Designing a minibinder against a protein tyrosine phosphatase

The target is a protein tyrosine phosphatase from Gammaproteobacteria.

Target sequence: MDSVLVVCTANICRSPLAEVVLREALPKVAVESAGVAALVDESADPNARAVALEHGLDVSSHIARQIDAQLILQNELVLAMDAQQINWIVQQFPHARGRVFLLGHWSNESEVPDPYRLPIETFRDVFSLIEEYAAQWRARVG

Starting binder sequence: GKKSKKSKKKKKKKSSKKARKKRLLKTAKQQLKNLIRSLKASLRETSDPEEVLRIAKNPINMFTTAIERILAAL

The predicted pose of the binder on its target:
Amino acid sequence: MDSVLVVCTANICRSPLAEVVLREALPKVAVESAGVAALVDESADPNARAVALEHGLDVSSHIARQIDAQLILQNELVLAMDAQQINWIVQQFPHARGRVFLLGHWSNESEVPDPYRLPIETFRDVFSLIEEYAAQWRARVG
Amino acid sequence: GKKSKKSKKKKKKKSSKKARKKRLLKTAKQQLKNLIRSLKASLRETSDPEEVLRIAKNPINMFTTAIERILAAL
């Protein structure tokens, strides 16, 4: 496996964090991120940037973008935060069926909750989930 | 009244804010197009009215979330 697209709703909270965590966990894999309903051209959420920095990770250059057919074609694996995002992707891009999974797939299909407009402590909890799930993907993509 | 002098820095910020608003409104238009496409797909998936409503709920929820976030960012 050479490429992963990680997605969330707006591409400002969860997927920018997941992108940099997965990139560290899978250094030989190209990792990108996008949103199913992106705030196109917006930067990562300030709390996402702060939490990434706490872990030595940098999302300050992140620019939100909308998922499209080209991003689906360029990536062998698509990882989403919840089932609504999976359902949306498969409906919009039927050829992605079979390549779209939850980030928490290996944890009994656990979802990553949306921390948008919640306190930074919620972003830390989300980051911990993302780390856990990324490590599970690293163990399986060997 | 007469317009006060505007600094080059202040005019630059106003222009950047206008460009961001234009991008966000373009994004909203694209999300509406995505919704229309999804609703058409939902109608093709089944003729059972209850199932159509269930399938259509997801794209409607995603659209509503997107628009709420765009409005908050404006």

All structures and binding changes described here are computed predictions, not laboratory measurements.

Problem. Each variant is compared with the baseline, the best design so far, initially the starting binder. M62, in the binder's second helix, packs against target V36, Q84 and W88. What does the mutation M62N do?

Solution. Predicted binding is far weaker, with no reliable placement on the target. A short, polar asparagine probably cannot cover the nonpolar surfaces of that valine and tryptophan.

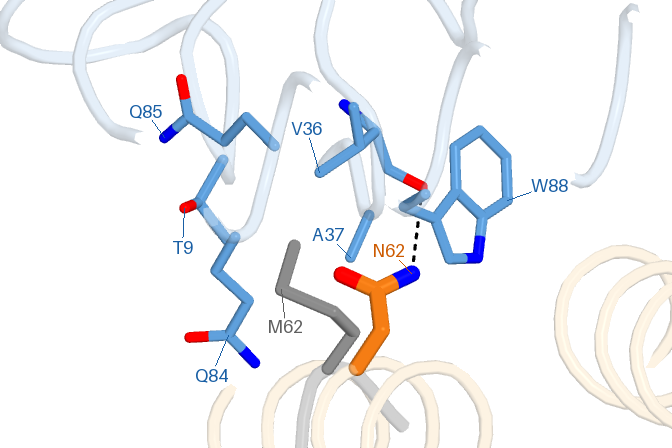
M62N (old side chain gray, new one orange) near target V36, Q84 and W88 (blue). Here and below, any dashes link polar atoms that lie close in one sampled model; some don't hold up in repeat predictions, and the text doesn't count them.

Problem. R20, in the binder's first helix, lies against target E42 and forms a salt bridge with it. How does R20V fare?

Solution. It is a much poorer predicted binder, and its position is uncertain. Valine lacks both the charge and the reach that arginine seems to need here.

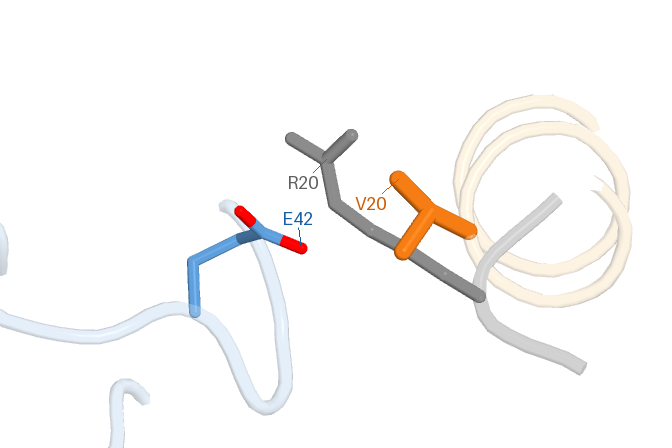
R20V with target E42.

Problem. Binder L24 only grazes target L39 and E42. What follows from L24K?

Solution. Predicted binding weakens sharply, and no convincing complex emerges. Lysine might have paired with the glutamate, and the light original contacts do not explain the loss.

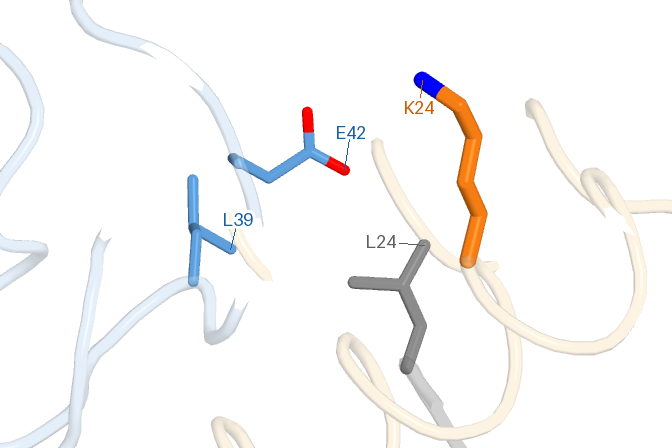
L24K with target L39 and E42.

Problem. E45, in the binder's first helix, just brushes target Q91. What about E45F?

Solution. This is a far poorer predicted binder, without a dependable binding arrangement. An aromatic ring may suit this polar edge badly, though so faint a contact offers little evidence.

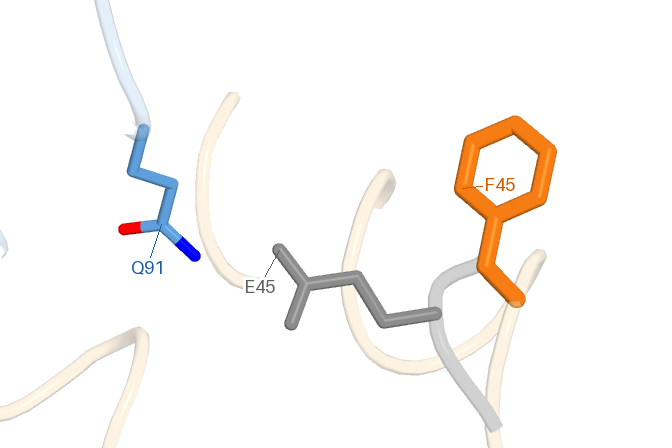
E45F with target Q91.

Problem. Binder S38 hydrogen bonds to target Q92 and shares a backbone hydrogen bond with target Q91. What is the effect of S38L?

Solution. Predicted binding is much weaker, and the binder has no clear placement. Leucine's side chain cannot hydrogen bond and is probably too bulky or greasy beside these glutamines.

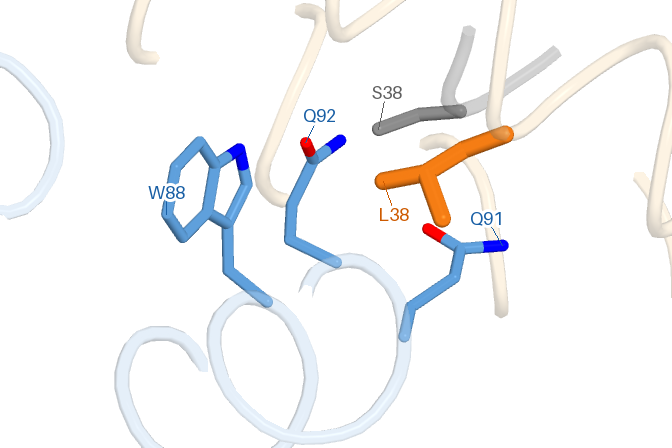
S38L with target W88, Q91 and Q92.

Problem. Binder A41 rests on target Q91, which binder E45 skims, while binder I70 lightly touches target L39. How do A41D, E45F and I70L perform together?

Solution. They make a far poorer predicted binder whose docking is unresolved. E45F is damaging enough alone, so we cannot judge the other two.

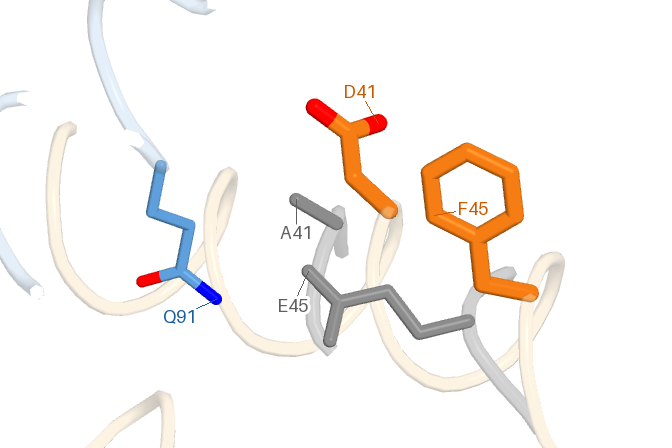
A41D and E45F with target Q91.

Problem. Binder R20 pairs with target E42. Binder L24 grazes target L39 and E42, and binder I55 grazes target Q91. What happens with R20Y, L24V and I55V?

Solution. Predicted binding falls steeply, leaving no trustworthy structure of the complex. Losing the salt bridge is a plausible cause, but the three mutations cannot be separated.

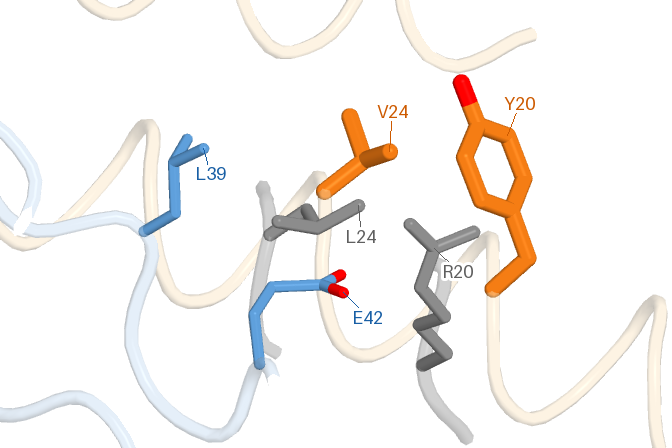
R20Y and L24V with target L39 and E42.

Problem. T27, in the binder's first helix, makes glancing contact with A38 and V40 in a target loop. What does T27W do?

Solution. The variant is a much poorer predicted binder and cannot be placed with confidence. Light contact need not mean spare room, and tryptophan may crowd the loop.

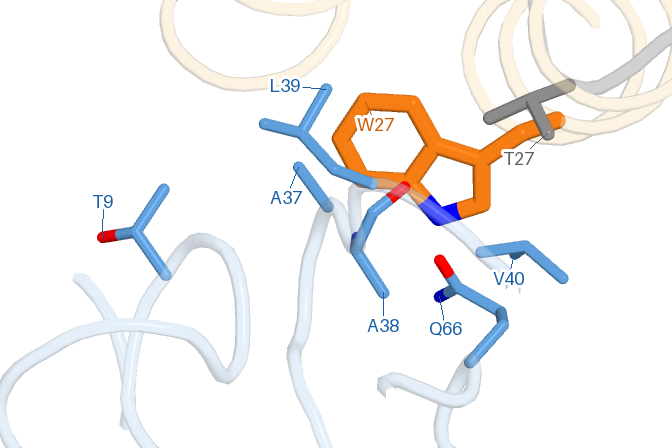
T27W with target A37, A38, L39 and V40.

Problem. R69, in the binder's second helix, packs against target A10, L39 and Y116. It forms a salt bridge with target D114 and sits near the positively charged target R14. How does R69Y compare?

Solution. Predicted binding is stronger, and this becomes the baseline. Y69 keeps those packing partners, adds target T9, and hydrogen bonds to target D114 and, through a backbone bond, Y116. A neutral ring likely fills the site while avoiding repulsion from R14.

Elsewhere, binder L24, I70 and A72 settle against target E42, L39 and R117, respectively. Binder R23 loses its salt bridge to target D41, and binder N34 its contacts with target W88 and Q92.

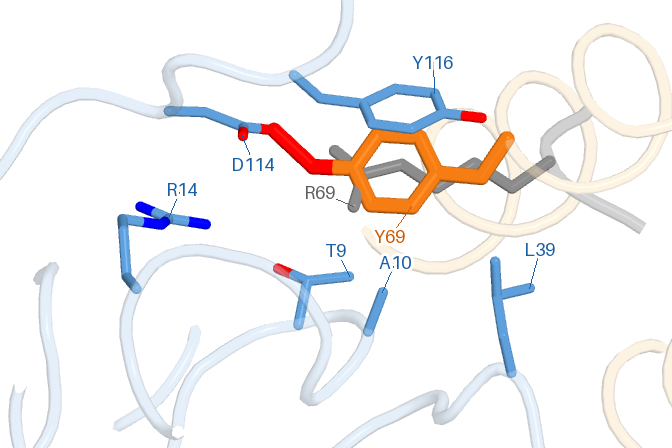
R69Y with target A10, R14, L39, D114 and Y116.

Problem. Binder R20 still pairs with target E42, and binder R37 has no lasting target contact. Binder Q31 packs on target A37 and hydrogen bonds to target Q66 and the backbone of target A38. What do R20H, Q31K and R37P do?

Solution. Predicted binding is far weaker, with no credible docked arrangement. Histidine may break the salt bridge, lysine may spoil the hydrogen bonds, and proline may kink the first helix. Any could be responsible.

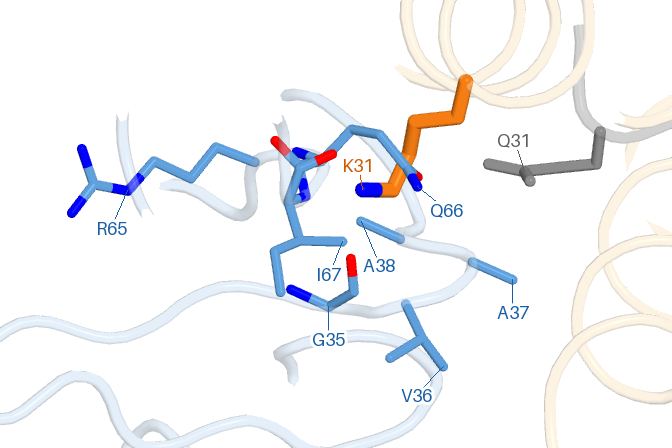
Q31K with target A37, A38 and Q66.

Problem. Along the binder's second helix, P59 skims target W88, A66 skims target A37, and A72 packs on target Y116 and R117. What comes of P59Q, A66S and A72D?

Solution. The variant is a better predicted binder, and all three mutations enter the baseline. Q59 packs on W88, while S66 packs on A37 and hydrogen bonds to its backbone. D72 hydrogen bonds to Y116 and forms a salt bridge with R117. Binder I55 also comes to rest on target Q91. The new polar pairings and the removal of a helical proline could all help, but none is tested alone.

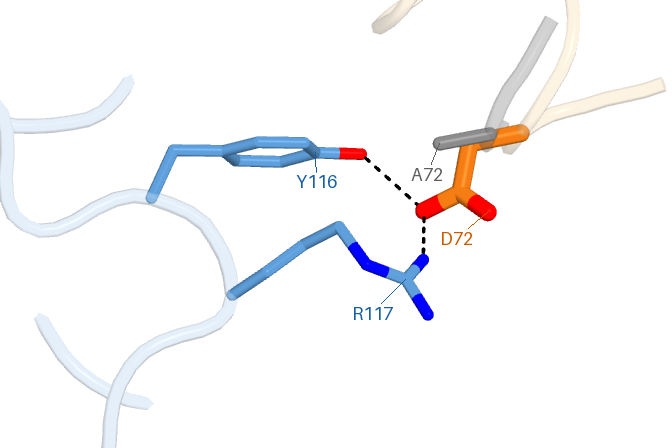
A72D with target Y116 and R117.

Problem. Binder Y69 packs on target A10, I12, L39 and Y116 and hydrogen bonds to target D114. Binder I70 contacts target L39, and binder D72 bonds with target Y116 and R117. How do Y69M, I70M and D72N fare?

Solution. Predicted binding is much weaker. M69 retains most of the packing but loses I12 and the bond to D114, and M70 still meets L39. N72 merely packs on R117, without the salt bridge or hydrogen bond. Binder T27 gains contact with target V40, while binder Q59 leaves target W88. The lost polar bonds probably matter, though we cannot blame one mutation.

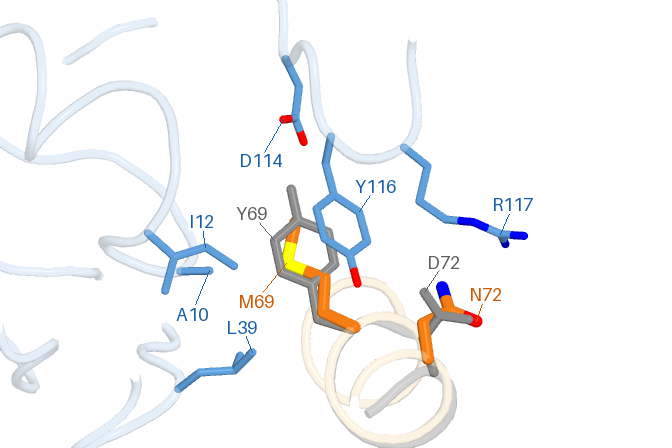
Y69M and D72N with target D114, Y116 and R117.

Problem. K13, in the binder's first helix, makes no consistent contact with the target. What does K13A do?

Solution. Predicted binding is essentially unchanged, and the baseline keeps lysine. Alanine finds no partner either, as expected away from the interface.

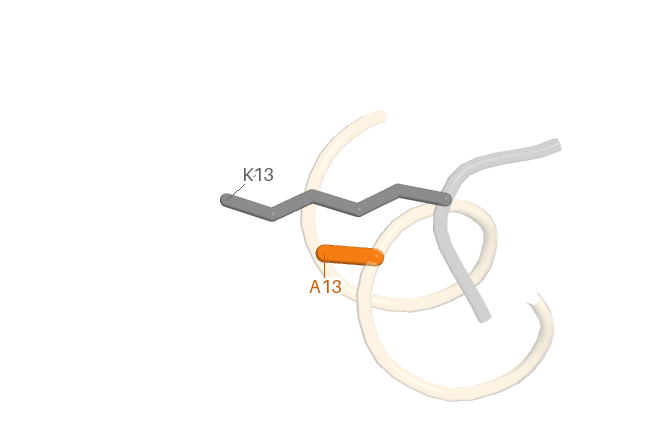
K13A, with no target residue close enough to show.

Problem. Binder S66 packs on target A37 and hydrogen bonds to its backbone. What about S66L?

Solution. It is a poorer predicted binder. Leucine contacts target A37 and L39 but gives up the hydrogen bond, and binder Q59 trades packing on target W88 for a hydrogen bond to target Q91. A small hydroxyl group appears to suit this loop better than extra nonpolar bulk.

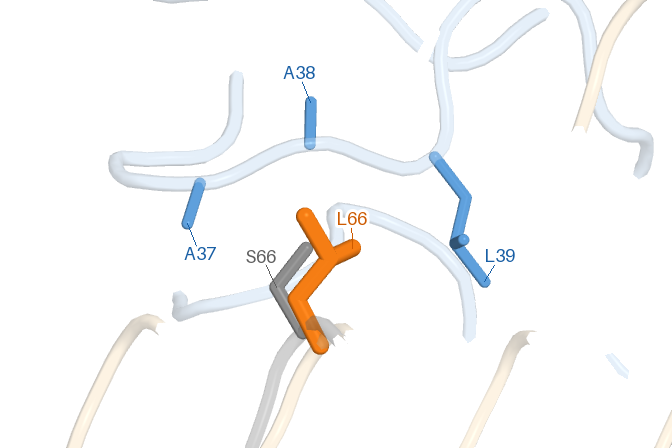
S66L with target A37, A38 and L39.

Problem. Binder T27 now brushes target A38, L39 and V40. What is the result of T27F?

Solution. Predicted binding drops a long way. The ring packs on target A37, A38 and V40, and binder R23 gains a hydrogen bond to the V40 backbone. However, binder Q31 loses its bond to the A38 backbone, and binder L24 and Q59 come away from target E42 and W88, respectively. Taken with T27W, this suggests that a large ring here displaces useful contacts.

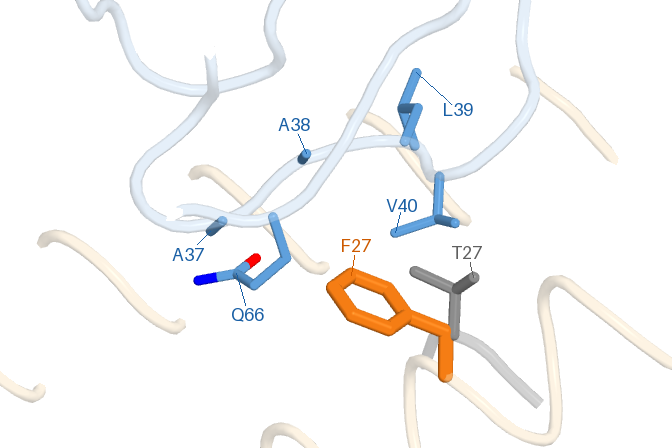
T27F with target A37, A38, L39 and V40.

Problem. Binder M62 now packs against target Q84, Q85 and W88. How does M62I compare?

Solution. It is a better predicted binder and becomes the baseline. Isoleucine keeps Q84 and W88 and exchanges Q85 for target V36. Unlike asparagine, it preserves a nonpolar surface, and its branched shape may fit more snugly than methionine.

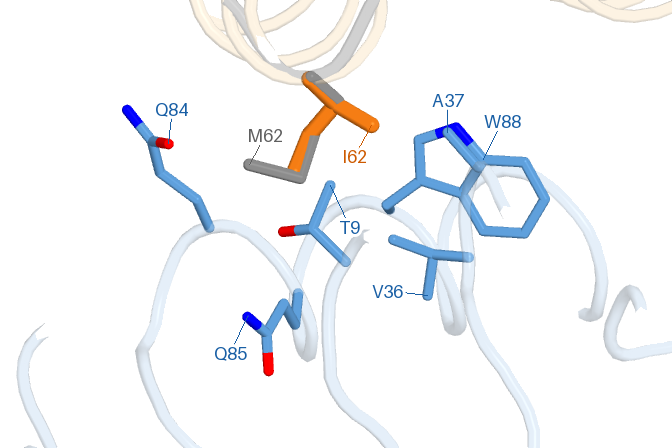
M62I with target V36, Q84, Q85 and W88.

Problem. Binder Q31 packs on target A37 and hydrogen bonds to the backbone of target A37 and A38. What does Q31H do?

Solution. Predicted binding is about the same, so glutamine stays. Histidine packs on both alanines and keeps the bond to A38, although neither it nor binder S66 now bonds to A37. The added packing may offset those losses.

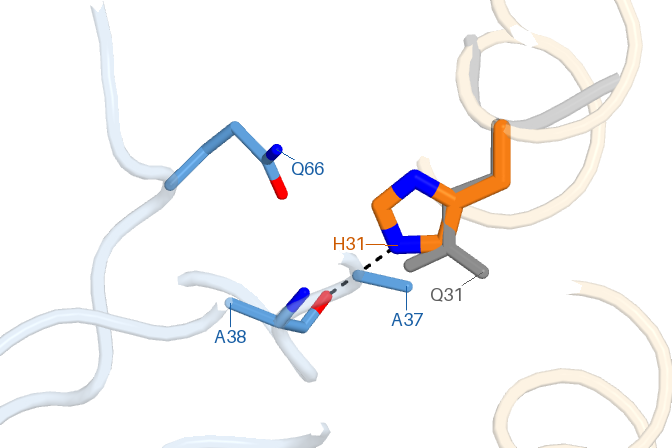
Q31H with target A37, A38 and Q66.

Problem. Binder S38 now has only its backbone hydrogen bond with target Q91. What follows from S38N?

Solution. Predicted binding holds roughly level, and the baseline retains serine. Asparagine hydrogen bonds to target Q92 instead, while binder Q59 swaps packing on target W88 for hydrogen bonds to W88 and Q91. Given the S38L result, polarity seems to matter more here than the exact partner.

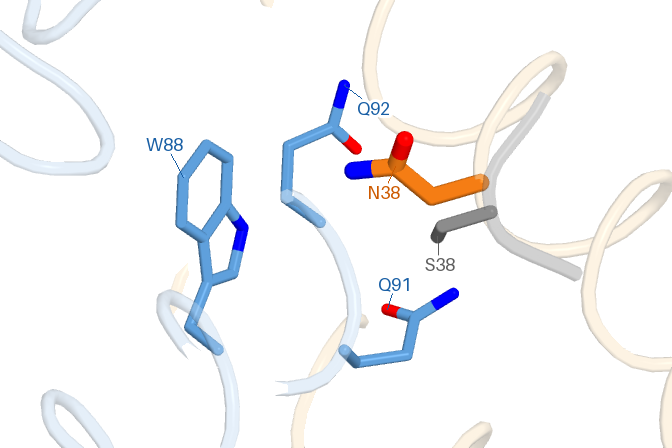
S38N with target W88, Q91 and Q92.

The best design overall carries P59Q, M62I, A66S, R69Y and A72D, all in the second helix. It is a far better predicted binder than the starting design, with a confidently modelled interface.

Final binder sequence: GKKSKKSKKKKKKKSSKKARKKRLLKTAKQQLKNLIRSLKASLRETSDPEEVLRIAKNQINIFTTSIEYILDAL

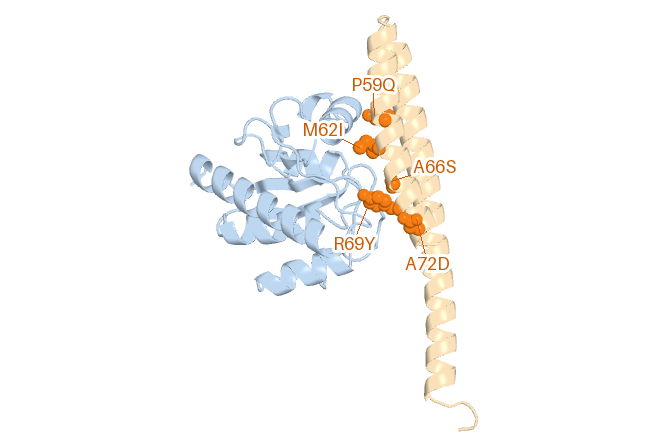
The final complex, with the target pale blue, the binder pale orange and the mutated side chains as orange spheres.

The predictions favor a second helix that combines close packing with well-placed polar groups. Binder position 69 suits tyrosine, which packs among target A10, I12, L39 and Y116 and bonds to D114. Position 62 suits a nonpolar side chain, isoleucine being the best tried, against target V36 and W88. Position 66 prefers serine to leucine beside the target A37 backbone. An aspartate at 72 facing target R117 and a glutamine at 59 against target W88 also fit, though their support comes from combined mutations.

In the binder's first helix, the predictions favor arginine at 20 opposite target E42, glutamine or histidine at 31 against the target A37 and A38 backbone, and serine or asparagine at 38 near target Q91 and Q92. They argue against large rings at binder positions 27 and 45, lysine at 24, leucine at 38 or 66, asparagine at 62, and giving up the charge at 20.